# Reading an antibody interface on ribosomal protein bL12

Target, large ribosomal subunit protein bL12: MSVTKEQVIEFISNMTVLELSQFIKELEEKFGVSAAAPAVGMMMAAPTAASAEAEAEEKTEFDVILKEAGANKIAVIKVVRALTGLGLKEAKDKVDGAPSTLKEGVSKEDAEEAKKQLTEAGATVEVK

Starting antibody Fv: VH: EVQLVESGGGLVQPGGSLRLSCAASGFTISKYWMHWVRQAPGKGLEWVASIYPDDGETYYADSVKGRFTISADTSKNTAYLQMNSLRAEDTAVYYCARRGSGISSLANALIYWGQGTLVTVSS VL: DIQMTQSPSSLSASVGDRVTITCRASQSIGSRLAWYQQKPGKAPKLLIYSASRLQSGVPSRFSGSRSGTDFTLTISSLQPEDFATYYCQQAYIGILTFGQGTKVEIK

In silico complex, binder last:
Amino acid sequence: MSVTKEQVIEFISNMTVLELSQFIKELEEKFGVSAAAPAVGMMMAAPTAASAEAEAEEKTEFDVILKEAGANKIAVIKVVRALTGLGLKEAKDKVDGAPSTLKEGVSKEDAEEAKKQLTEAGATVEVK
Amino acid sequence: EVQLVESGGGLVQPGGSLRLSCAASGFTISKYWMHWVRQAPGKGLEWVASIYPDDGETYYADSVKGRFTISADTSKNTAYLQMNSLRAEDTAVYYCARRGSGISSLANALIYWGQGTLVTVSS
Amino acid sequence: DIQMTQSPSSLSASVGDRVTITCRASQSIGSRLAWYQQKPGKAPKLLIYSASRLQSGVPSRFSGSRSGTDFTLTISSLQPEDFATYYCQQAYIGILTFGQGTKVEIK
Repeated sequence: MSVTKEQVIEFISNMTVLELSQFIKELEEKFGVSAAAPAVGMMMAAPTAASAEAEAEEKTEFDVILKEAGANKIAVIKVVRALTGLGLKEAKDKVDGAPSTLKEGVSKEDAEEAKKQLTEAGATVEVK
Repeated sequence: EVQLVESGGGLVQPGGSLRLSCAASGFTISKYWMHWVRQAPGKGLEWVASIYPDDGETYYADSVKGRFTISADTSKNTAYLQMNSLRAEDTAVYYCARRGSGISSLANALIYWGQGTLVTVSS
Repeated sequence: DIQMTQSPSSLSASVGDRVTITCRASQSIGSRLAWYQQKPGKAPKLLIYSASRLQSGVPSRFSGSRSGTDFTLTISSLQPEDFATYYCQQAYIGILTFGQGTKVEIK
């Protein structure tokens, strides 16, 4: 059915250092992020499984934070409602209560699109 | 475990009324969009009505405006569809469905569906 | 109002074929589009959300993509269990719009 964590660990453990480096590069390009820690260094520190503890740390989930609503709160509320489907009261509360979280655990693409739409409505937005 | 169970379907004459119920378990309906979606025999999916129970905000398809009323009772964790002035074209399986959480990537998708309840409008 | 135009209305394909179903929105909806599979006598089942995200438990042969207002559901290698009708759906706040559906028949 799905690939388990154990299967992924086994796959990575059987890679050479060169193969792992290339794999990390491919993941970085696919998800538009860079590894937070040097995976090669972690591989070399745990050679028993040929880099068993190598971590290709890439951020795959993002939060969209409304920092400031700007001058046109009504336009921002409309965008928030379209993006989230929140009820009118909840959307208004999110906008009035900035900084507030509008999206949680979404893809980079979804986060950047949300940021684009909110910014076009006049809001200041952070993706993290 | 999230479940939606529809009930209240049956045979009714044109001009008649029925009330459908969607009993929810495994979550509290208050802060989720709850939808009724119908499917006439051999036809596609047609959205009917929606409610956000927390504030009572509702929307209706043009084909049912003025005849159908969606409501929710959060104390019973149940959504309702009151159907009045029924017509033959209202004959369908009626599904209840729930959206994902508003802050999630699933916010605009119907994650959970009931099994449906059949409404037949026939003389 | 937002309309969703889905094509084709039906298709026949062999096991192992690559199948593509398209859905076009009448105006921009961003990535707020979902795909559903429905088998006879059953409720629809979510396959893809946010245009391209695979729902948990859905086989990886299913994928979704977006180009502007055109959205595509692809089955990379059709299996016998993929005989079903497929629907796209968008939401604007509480208002939903479904495509008219695509019936996929296995030859």

The site spans the target's helix and loop from Arg81 to Glu90, a strand from Thr101 to Val106, and nearby acidic residues such as Glu113. Binder residues carry HC (heavy chain) or LC (light chain) and are numbered sequentially along each chain.

All structures and changes in binding here are computed, not measured. Each trial is compared with the parent sequence, the best design up to that point.

## CDR-H2, CDR-H3 and the CDR-L1 edge

Problem 1. Would you expect HC p.Tyr52Thr + HC p.Ser104Asp to loosen the hold on the target?

Solution. Yes, the predicted hold is far weaker. In the parent, HC Tyr52 lies against target Gly87 and Glu90 and hydrogen-bonds to the latter, while HC Ser104 grazes target Lys103. The variant has no reliable pose. Losing the ring may cost packing, but either edit could be responsible.

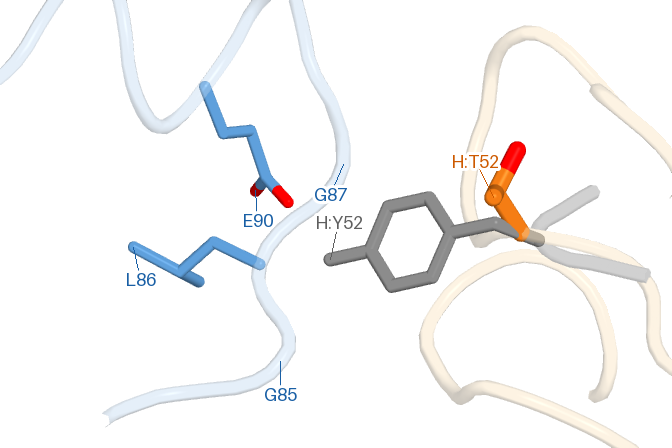
HC p.Tyr52Thr laid onto the parent's pose near target Gly87 and Glu90, with the old side chain gray, the new one orange and target residues blue. Only one of the repeated predictions is pictured each time, with dashes for its possible hydrogen bonds; some don't hold up in repeat predictions, and the text doesn't count them.

Problem 2. Before HC p.Asp54Glu + LC p.Gly30Ile goes on the order sheet, does it hurt binding?

Solution. No, it is predicted to be essentially neutral. HC Glu54 keeps a negative charge near target Glu90, so the likely repulsion remains. LC Ile30 rests against target Glu113, which the glycine only brushed, and the pose shifts without net benefit.

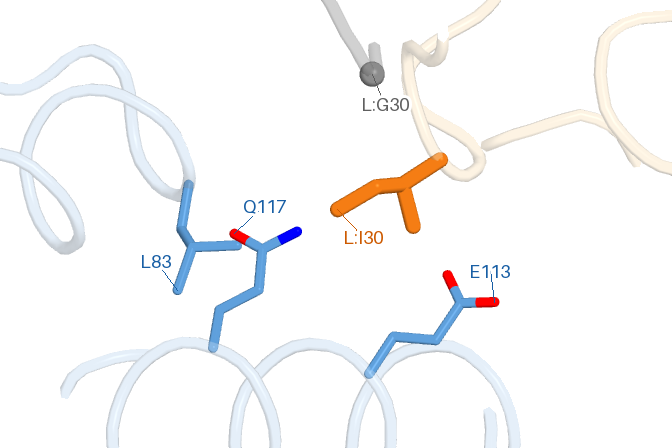
LC p.Gly30Ile with target Leu83, Glu113 and Gln117.

Problem 3. If we introduce LC p.Arg32Asn, does binding go down?

Solution. No, predicted binding holds steady. LC Arg32 lies against target Ala82, whereas the shorter asparagine has no lasting contact and the pose moves. That contact appears dispensable.

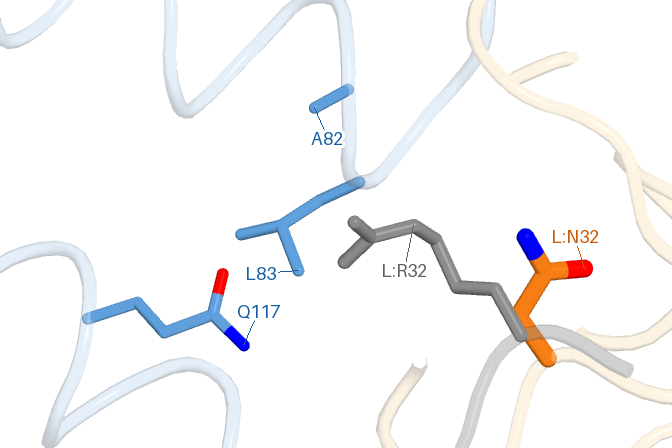
LC p.Arg32Asn with target Ala82, Leu83 and Gln117.

## The target surface from Arg81 to Glu90

Problem 4. Would you expect HC p.Lys31Met + HC p.Glu57Tyr to weaken the grip?

Solution. Yes, the modelled grip is much weaker, with no dependable pose. HC Lys31 forms a salt bridge with target Glu90, and HC Glu57 with target Arg81. Neutral replacements cannot form these pairs, which plausibly explains the loss, though their shares cannot be separated.

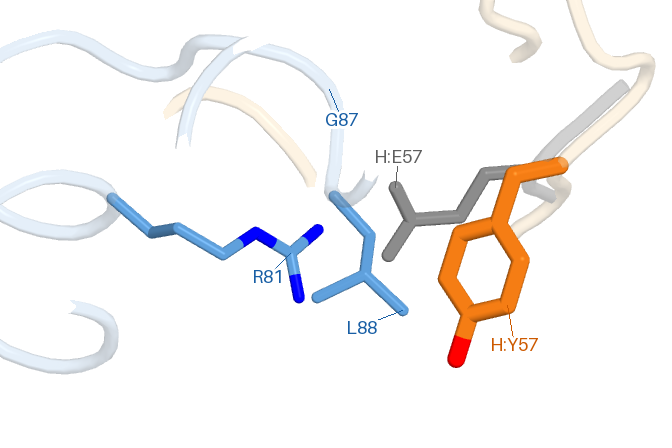
HC p.Glu57Tyr laid onto the parent's pose, with target Arg81, Gly87 and Leu88.

Problem 5. Before we order LC p.Ile93Arg, does binding suffer?

Solution. Yes, predicted binding suffers badly. LC Ile93 packs against target Arg81, and the variant finds no convincing pose. Arginine probably swaps a nonpolar contact for repulsion between positive charges.

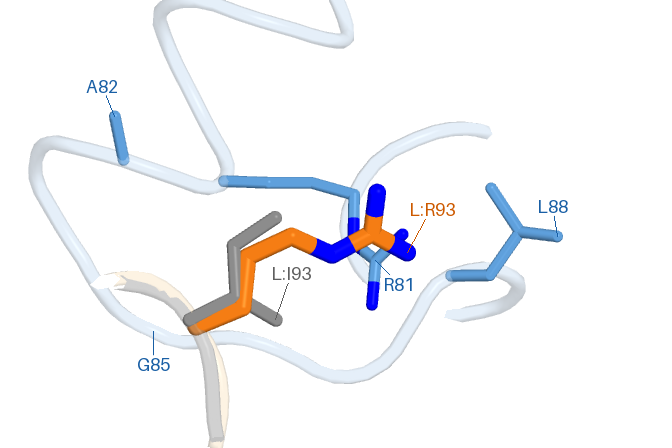
LC p.Ile93Arg laid onto the parent's pose, with target Arg81, Ala82, Gly85 and Leu88.

Problem 6. If we introduce HC p.Tyr52Trp, does binding drop?

Solution. No, predicted binding rises. Tryptophan gives up the hydrogen bond to target Glu90 but still packs against that residue and Gly87, and now reaches target Leu86. Glycine leaves the loop's backbone exposed, so a broader flat ring seems worth more here than a hydroxyl. The edit joins the parent sequence.

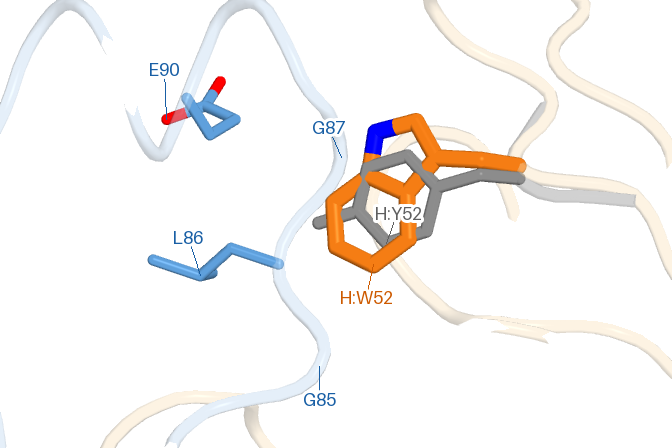
HC p.Tyr52Trp with target Gly85, Leu86, Gly87 and Glu90.

Problem 7. Would you expect HC p.Glu57Tyr + HC p.Arg99Thr to loosen the hold?

Solution. Yes, the computed hold loosens greatly, and the pose becomes uncertain. HC Glu57 again gives up its salt bridge to target Arg81, while HC Arg99 only skims target Gly85 in the parent. The edit shared with trial 4 is the natural suspect, but it is never tested alone.

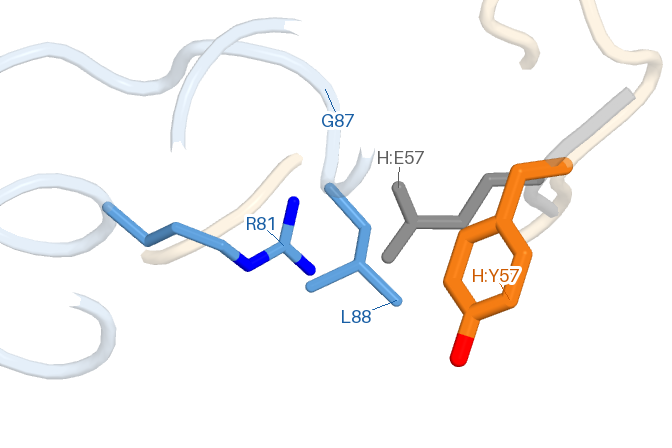
HC p.Glu57Tyr laid onto the parent's pose beside target Arg81, Gly87 and Leu88.

## Contacts with the target's backbone

Problem 8. Before HC p.Ile103Met is ordered, does it hurt binding?

Solution. No, the prediction is about even. Methionine keeps the backbone-to-backbone hydrogen bond with target Glu104 and packs on Thr101 and Glu104 instead of Leu102 and Glu104. HC Gly102 gains a backbone hydrogen bond to target Lys103, while LC Ser31 loses its bond to target Asp110. These changes may cancel, and the parent stays.

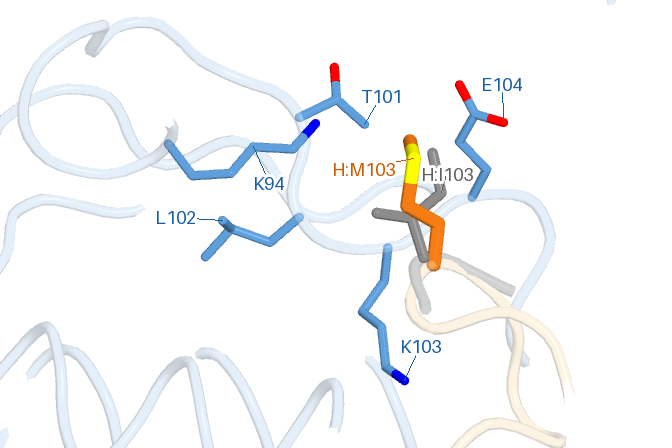
HC p.Ile103Met with target Thr101, Leu102, Lys103 and Glu104.

Problem 9. If we introduce HC p.Trp33Thr, does binding go down?

Solution. Yes, predicted binding drops steeply, leaving no trustworthy pose. HC Trp33 hydrogen-bonds to the backbone of target Gly85. Threonine can also donate a hydrogen bond, but is probably too short to reach or to fill the ring's space.

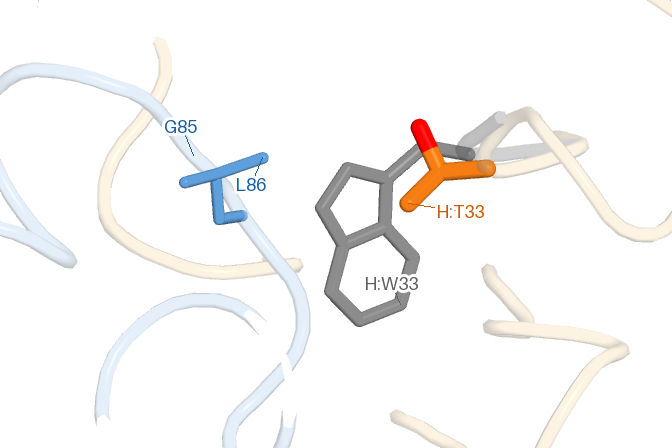
HC p.Trp33Thr laid onto the parent's pose, with target Gly85 and Leu86.

## CDR-H2 beside target Arg81

Problem 10. Would you expect HC p.Tyr59Asn to slacken the hold?

Solution. Yes, the predicted hold is far looser, and no pose is well supported. HC Tyr59 makes only glancing contact with target Arg81, too little to explain so large a loss.

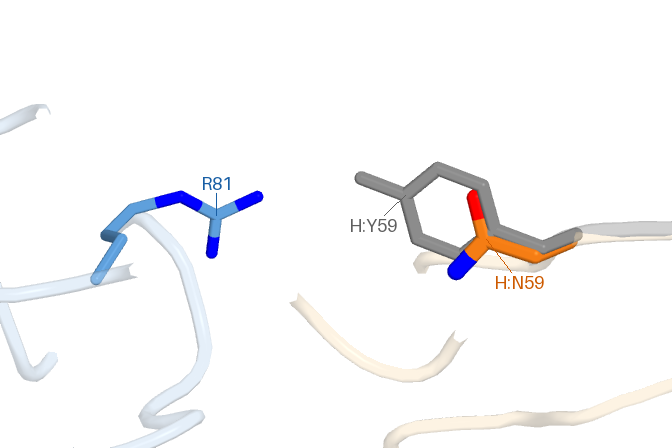
HC p.Tyr59Asn laid onto the parent's pose near target Arg81.

Problem 11. Before we order HC p.Tyr59Glu, does binding suffer?

Solution. No, predicted binding is essentially unchanged. Glutamate has no stable target contact, but the pose shifts and HC Asp55 gains a hydrogen bond to the backbone of target Leu88. So the ring is not strictly required. Attraction toward target Arg81 might compensate, although no salt bridge appears.

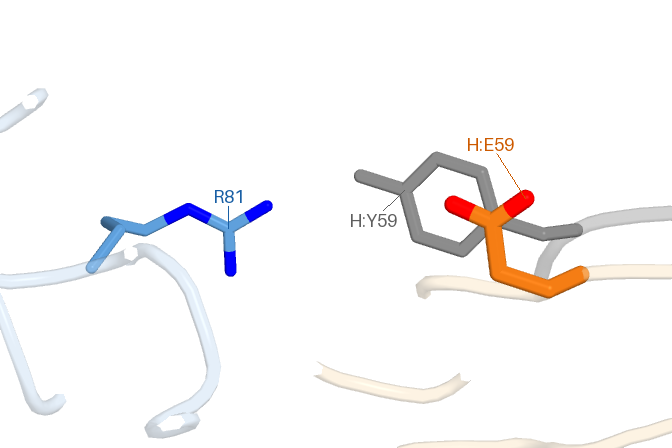
HC p.Tyr59Glu with target Arg81.

Problem 12. If we introduce HC p.Tyr59Val, does binding fall?

Solution. Yes, computed binding falls sharply, without a reliable pose. Valine and asparagine are both short and uncharged, whereas tyrosine and glutamate reach farther and can interact favorably with an arginine. That fits every variant here, but the light contact with target Arg81 does not establish it.

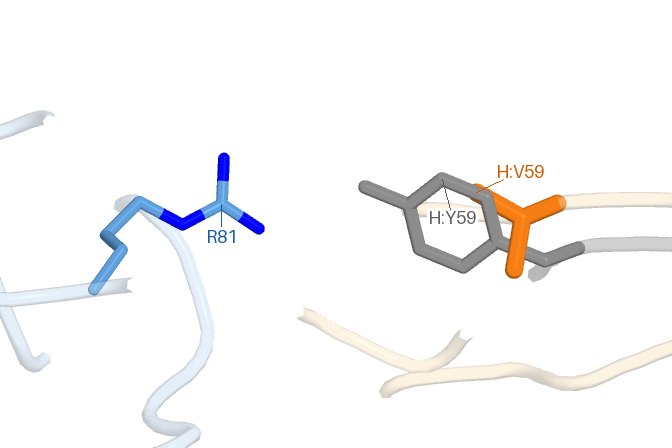
HC p.Tyr59Val laid onto the parent's pose near target Arg81.

## CDR-H3 and the light-chain loops

Problem 13. Would you expect HC p.Ser104Ala to loosen the hold?

Solution. Yes, the modelled hold loosens. HC Ser104 brushes target Lys103 and Glu104, while alanine keeps no steady contact. The hydroxyl may suit this polar surface or support the loop's shape, though such faint contacts leave the cause open.

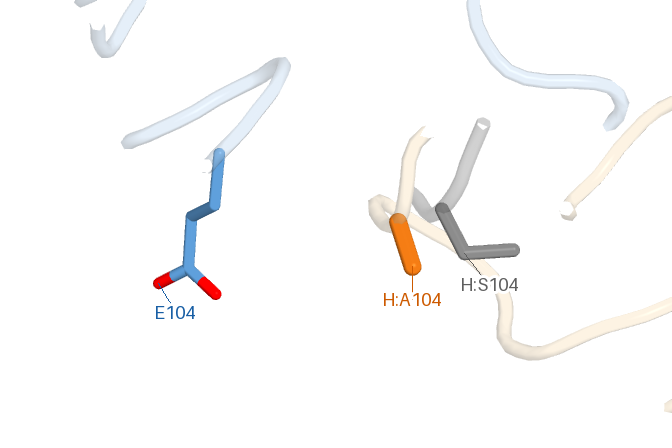
HC p.Ser104Ala with target Glu104.

Problem 14. Before HC p.Asn108His goes on the order sheet, does it hurt binding?

Solution. No, it is predicted to help. HC Asn108 hydrogen-bonds to the backbone of target Leu83 in the starting design, but only grazes that residue in the current parent. Histidine makes the bond and packs against target Thr84, while HC Gly102 gains a backbone hydrogen bond to target Lys103. The ring probably supplies both a donor and packing surface at this helix end. The edit is carried forward.

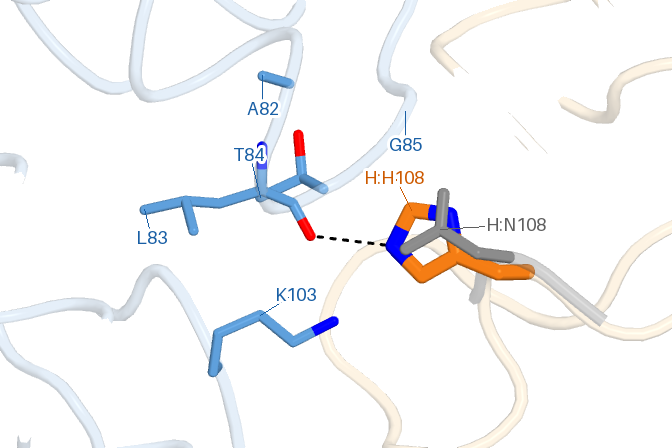
HC p.Asn108His with target Ala82, Leu83, Thr84, Gly85 and Lys103.

Problem 15. If we introduce LC p.Ser50Thr + LC p.Tyr92Trp, does binding go down?

Solution. Yes, predicted binding drops. LC Thr50 skims target Asp110 just as serine does, and LC Trp92 packs against target Ala82, which the tyrosine only brushes. The contacts do not explain the loss, and neither edit can be singled out.

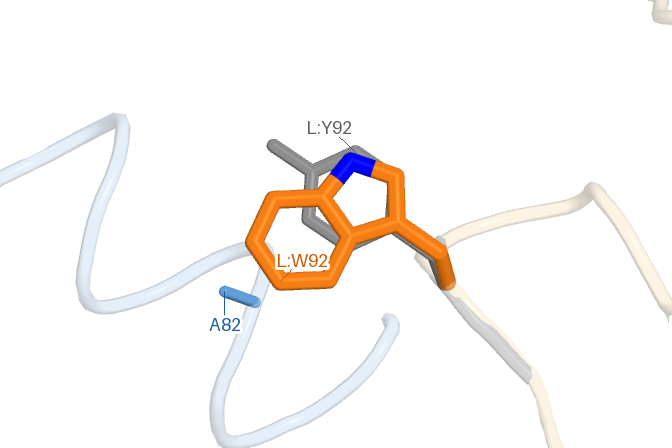
LC p.Tyr92Trp near target Ala82, with the old binder laid onto the new pose.

Problem 16. Would you expect HC p.Ile103Met + HC p.Ser105Pro to loosen the hold?

Solution. No, the predicted hold tightens. HC Met103 keeps the backbone bond and packing with target Glu104, still meets Leu102, and adds Thr101. HC Pro105 settles against target Gly105, replacing serine's faint contacts along target residues 104 to 106. Proline may also stiffen the loop. Methionine alone was neutral in an earlier parent, which hints at proline or the combination, but proline is not tested alone. Both edits enter the parent sequence.

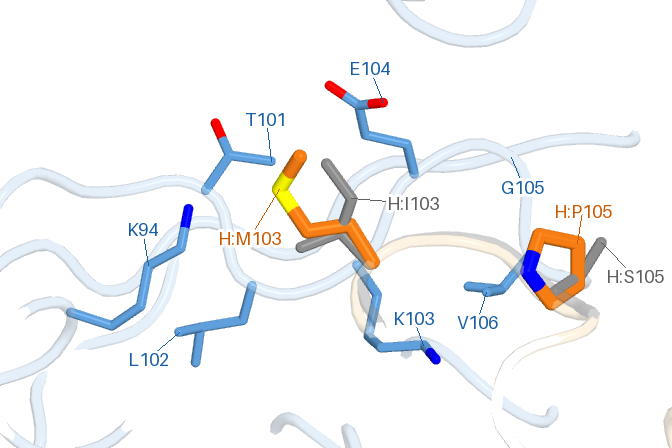
HC p.Ile103Met + HC p.Ser105Pro along target Thr101 to Val106.

Problem 17. Before we order HC p.Ser101Asp + LC p.Arg53Gln, does binding suffer?

Solution. No, the pair is predicted to be about neutral. HC position 101 has no lasting target contact either way. LC Arg53 has a salt bridge to target Glu61 and a hydrogen bond to the backbone of target Gly105, while glutamine merely brushes target Ser107 and Asp110. The contacts do not show why this costs so little. The parent is kept.

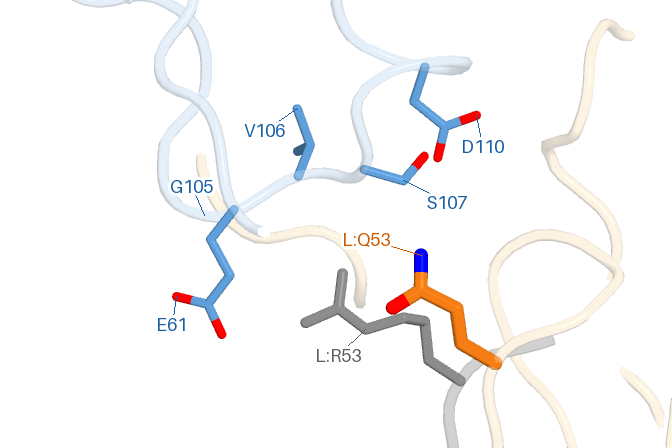
LC p.Arg53Gln with target Glu61, Gly105, Val106, Ser107 and Asp110.

## The whole interface

The best design comes from trial 16 and carries HC p.Tyr52Trp + HC p.Ile103Met + HC p.Ser105Pro + HC p.Asn108His. It has a confidently modelled interface and is predicted to bind far better than the starting design.

Its sequence: VH: EVQLVESGGGLVQPGGSLRLSCAASGFTISKYWMHWVRQAPGKGLEWVASIWPDDGETYYADSVKGRFTISADTSKNTAYLQMNSLRAEDTAVYYCARRGSGMSPLAHALIYWGQGTLVTVSS VL: DIQMTQSPSSLSASVGDRVTITCRASQSIGSRLAWYQQKPGKAPKLLIYSASRLQSGVPSRFSGSRSGTDFTLTISSLQPEDFATYYCQQAYIGILTFGQGTKVEIK

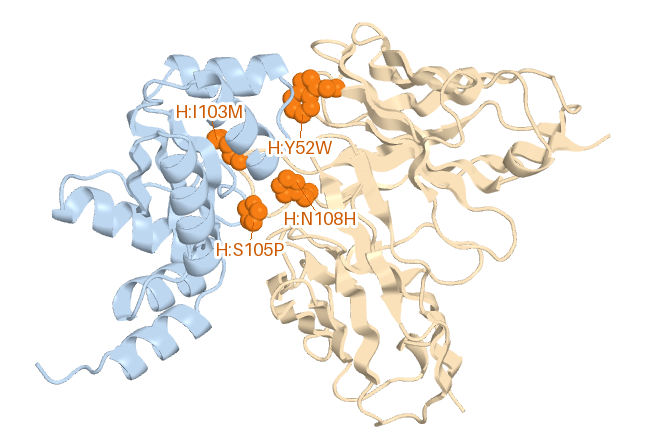
The final complex, with the target pale blue, the binder pale orange and side chains that differ from the start as orange spheres.

Against target residues 83 to 87, the predictions favor rings that cover the surface or donate hydrogen bonds to its backbone: HC Trp33 at Gly85, HC Trp52 over Leu86 and Gly87, and HC His108 at Leu83. Along the target's strand, they favor backbone pairing from CDR-H3, with HC Met103 and Pro105 packing together against it and serine kept at HC 104.

Around target Arg81, the favored partners are acidic HC Glu57, nonpolar LC Ile93 and HC Tyr59, which hydrogen-bonds to it in the best design, although glutamate is tolerated at HC 59. Target Glu90 pairs with HC Lys31, and target Glu109 and Glu113 with LC Arg66. These charge pairs are sensible to keep, though none is tested alone.

The predictions argue against a positive charge at LC 93, a small residue at HC 33, short neutral residues at HC 59, and removing the HC 31 and HC 57 charges together. LC 30, 32 and 53 and HC 54 and 101 appear more forgiving, with no predicted gain from the edits tried there.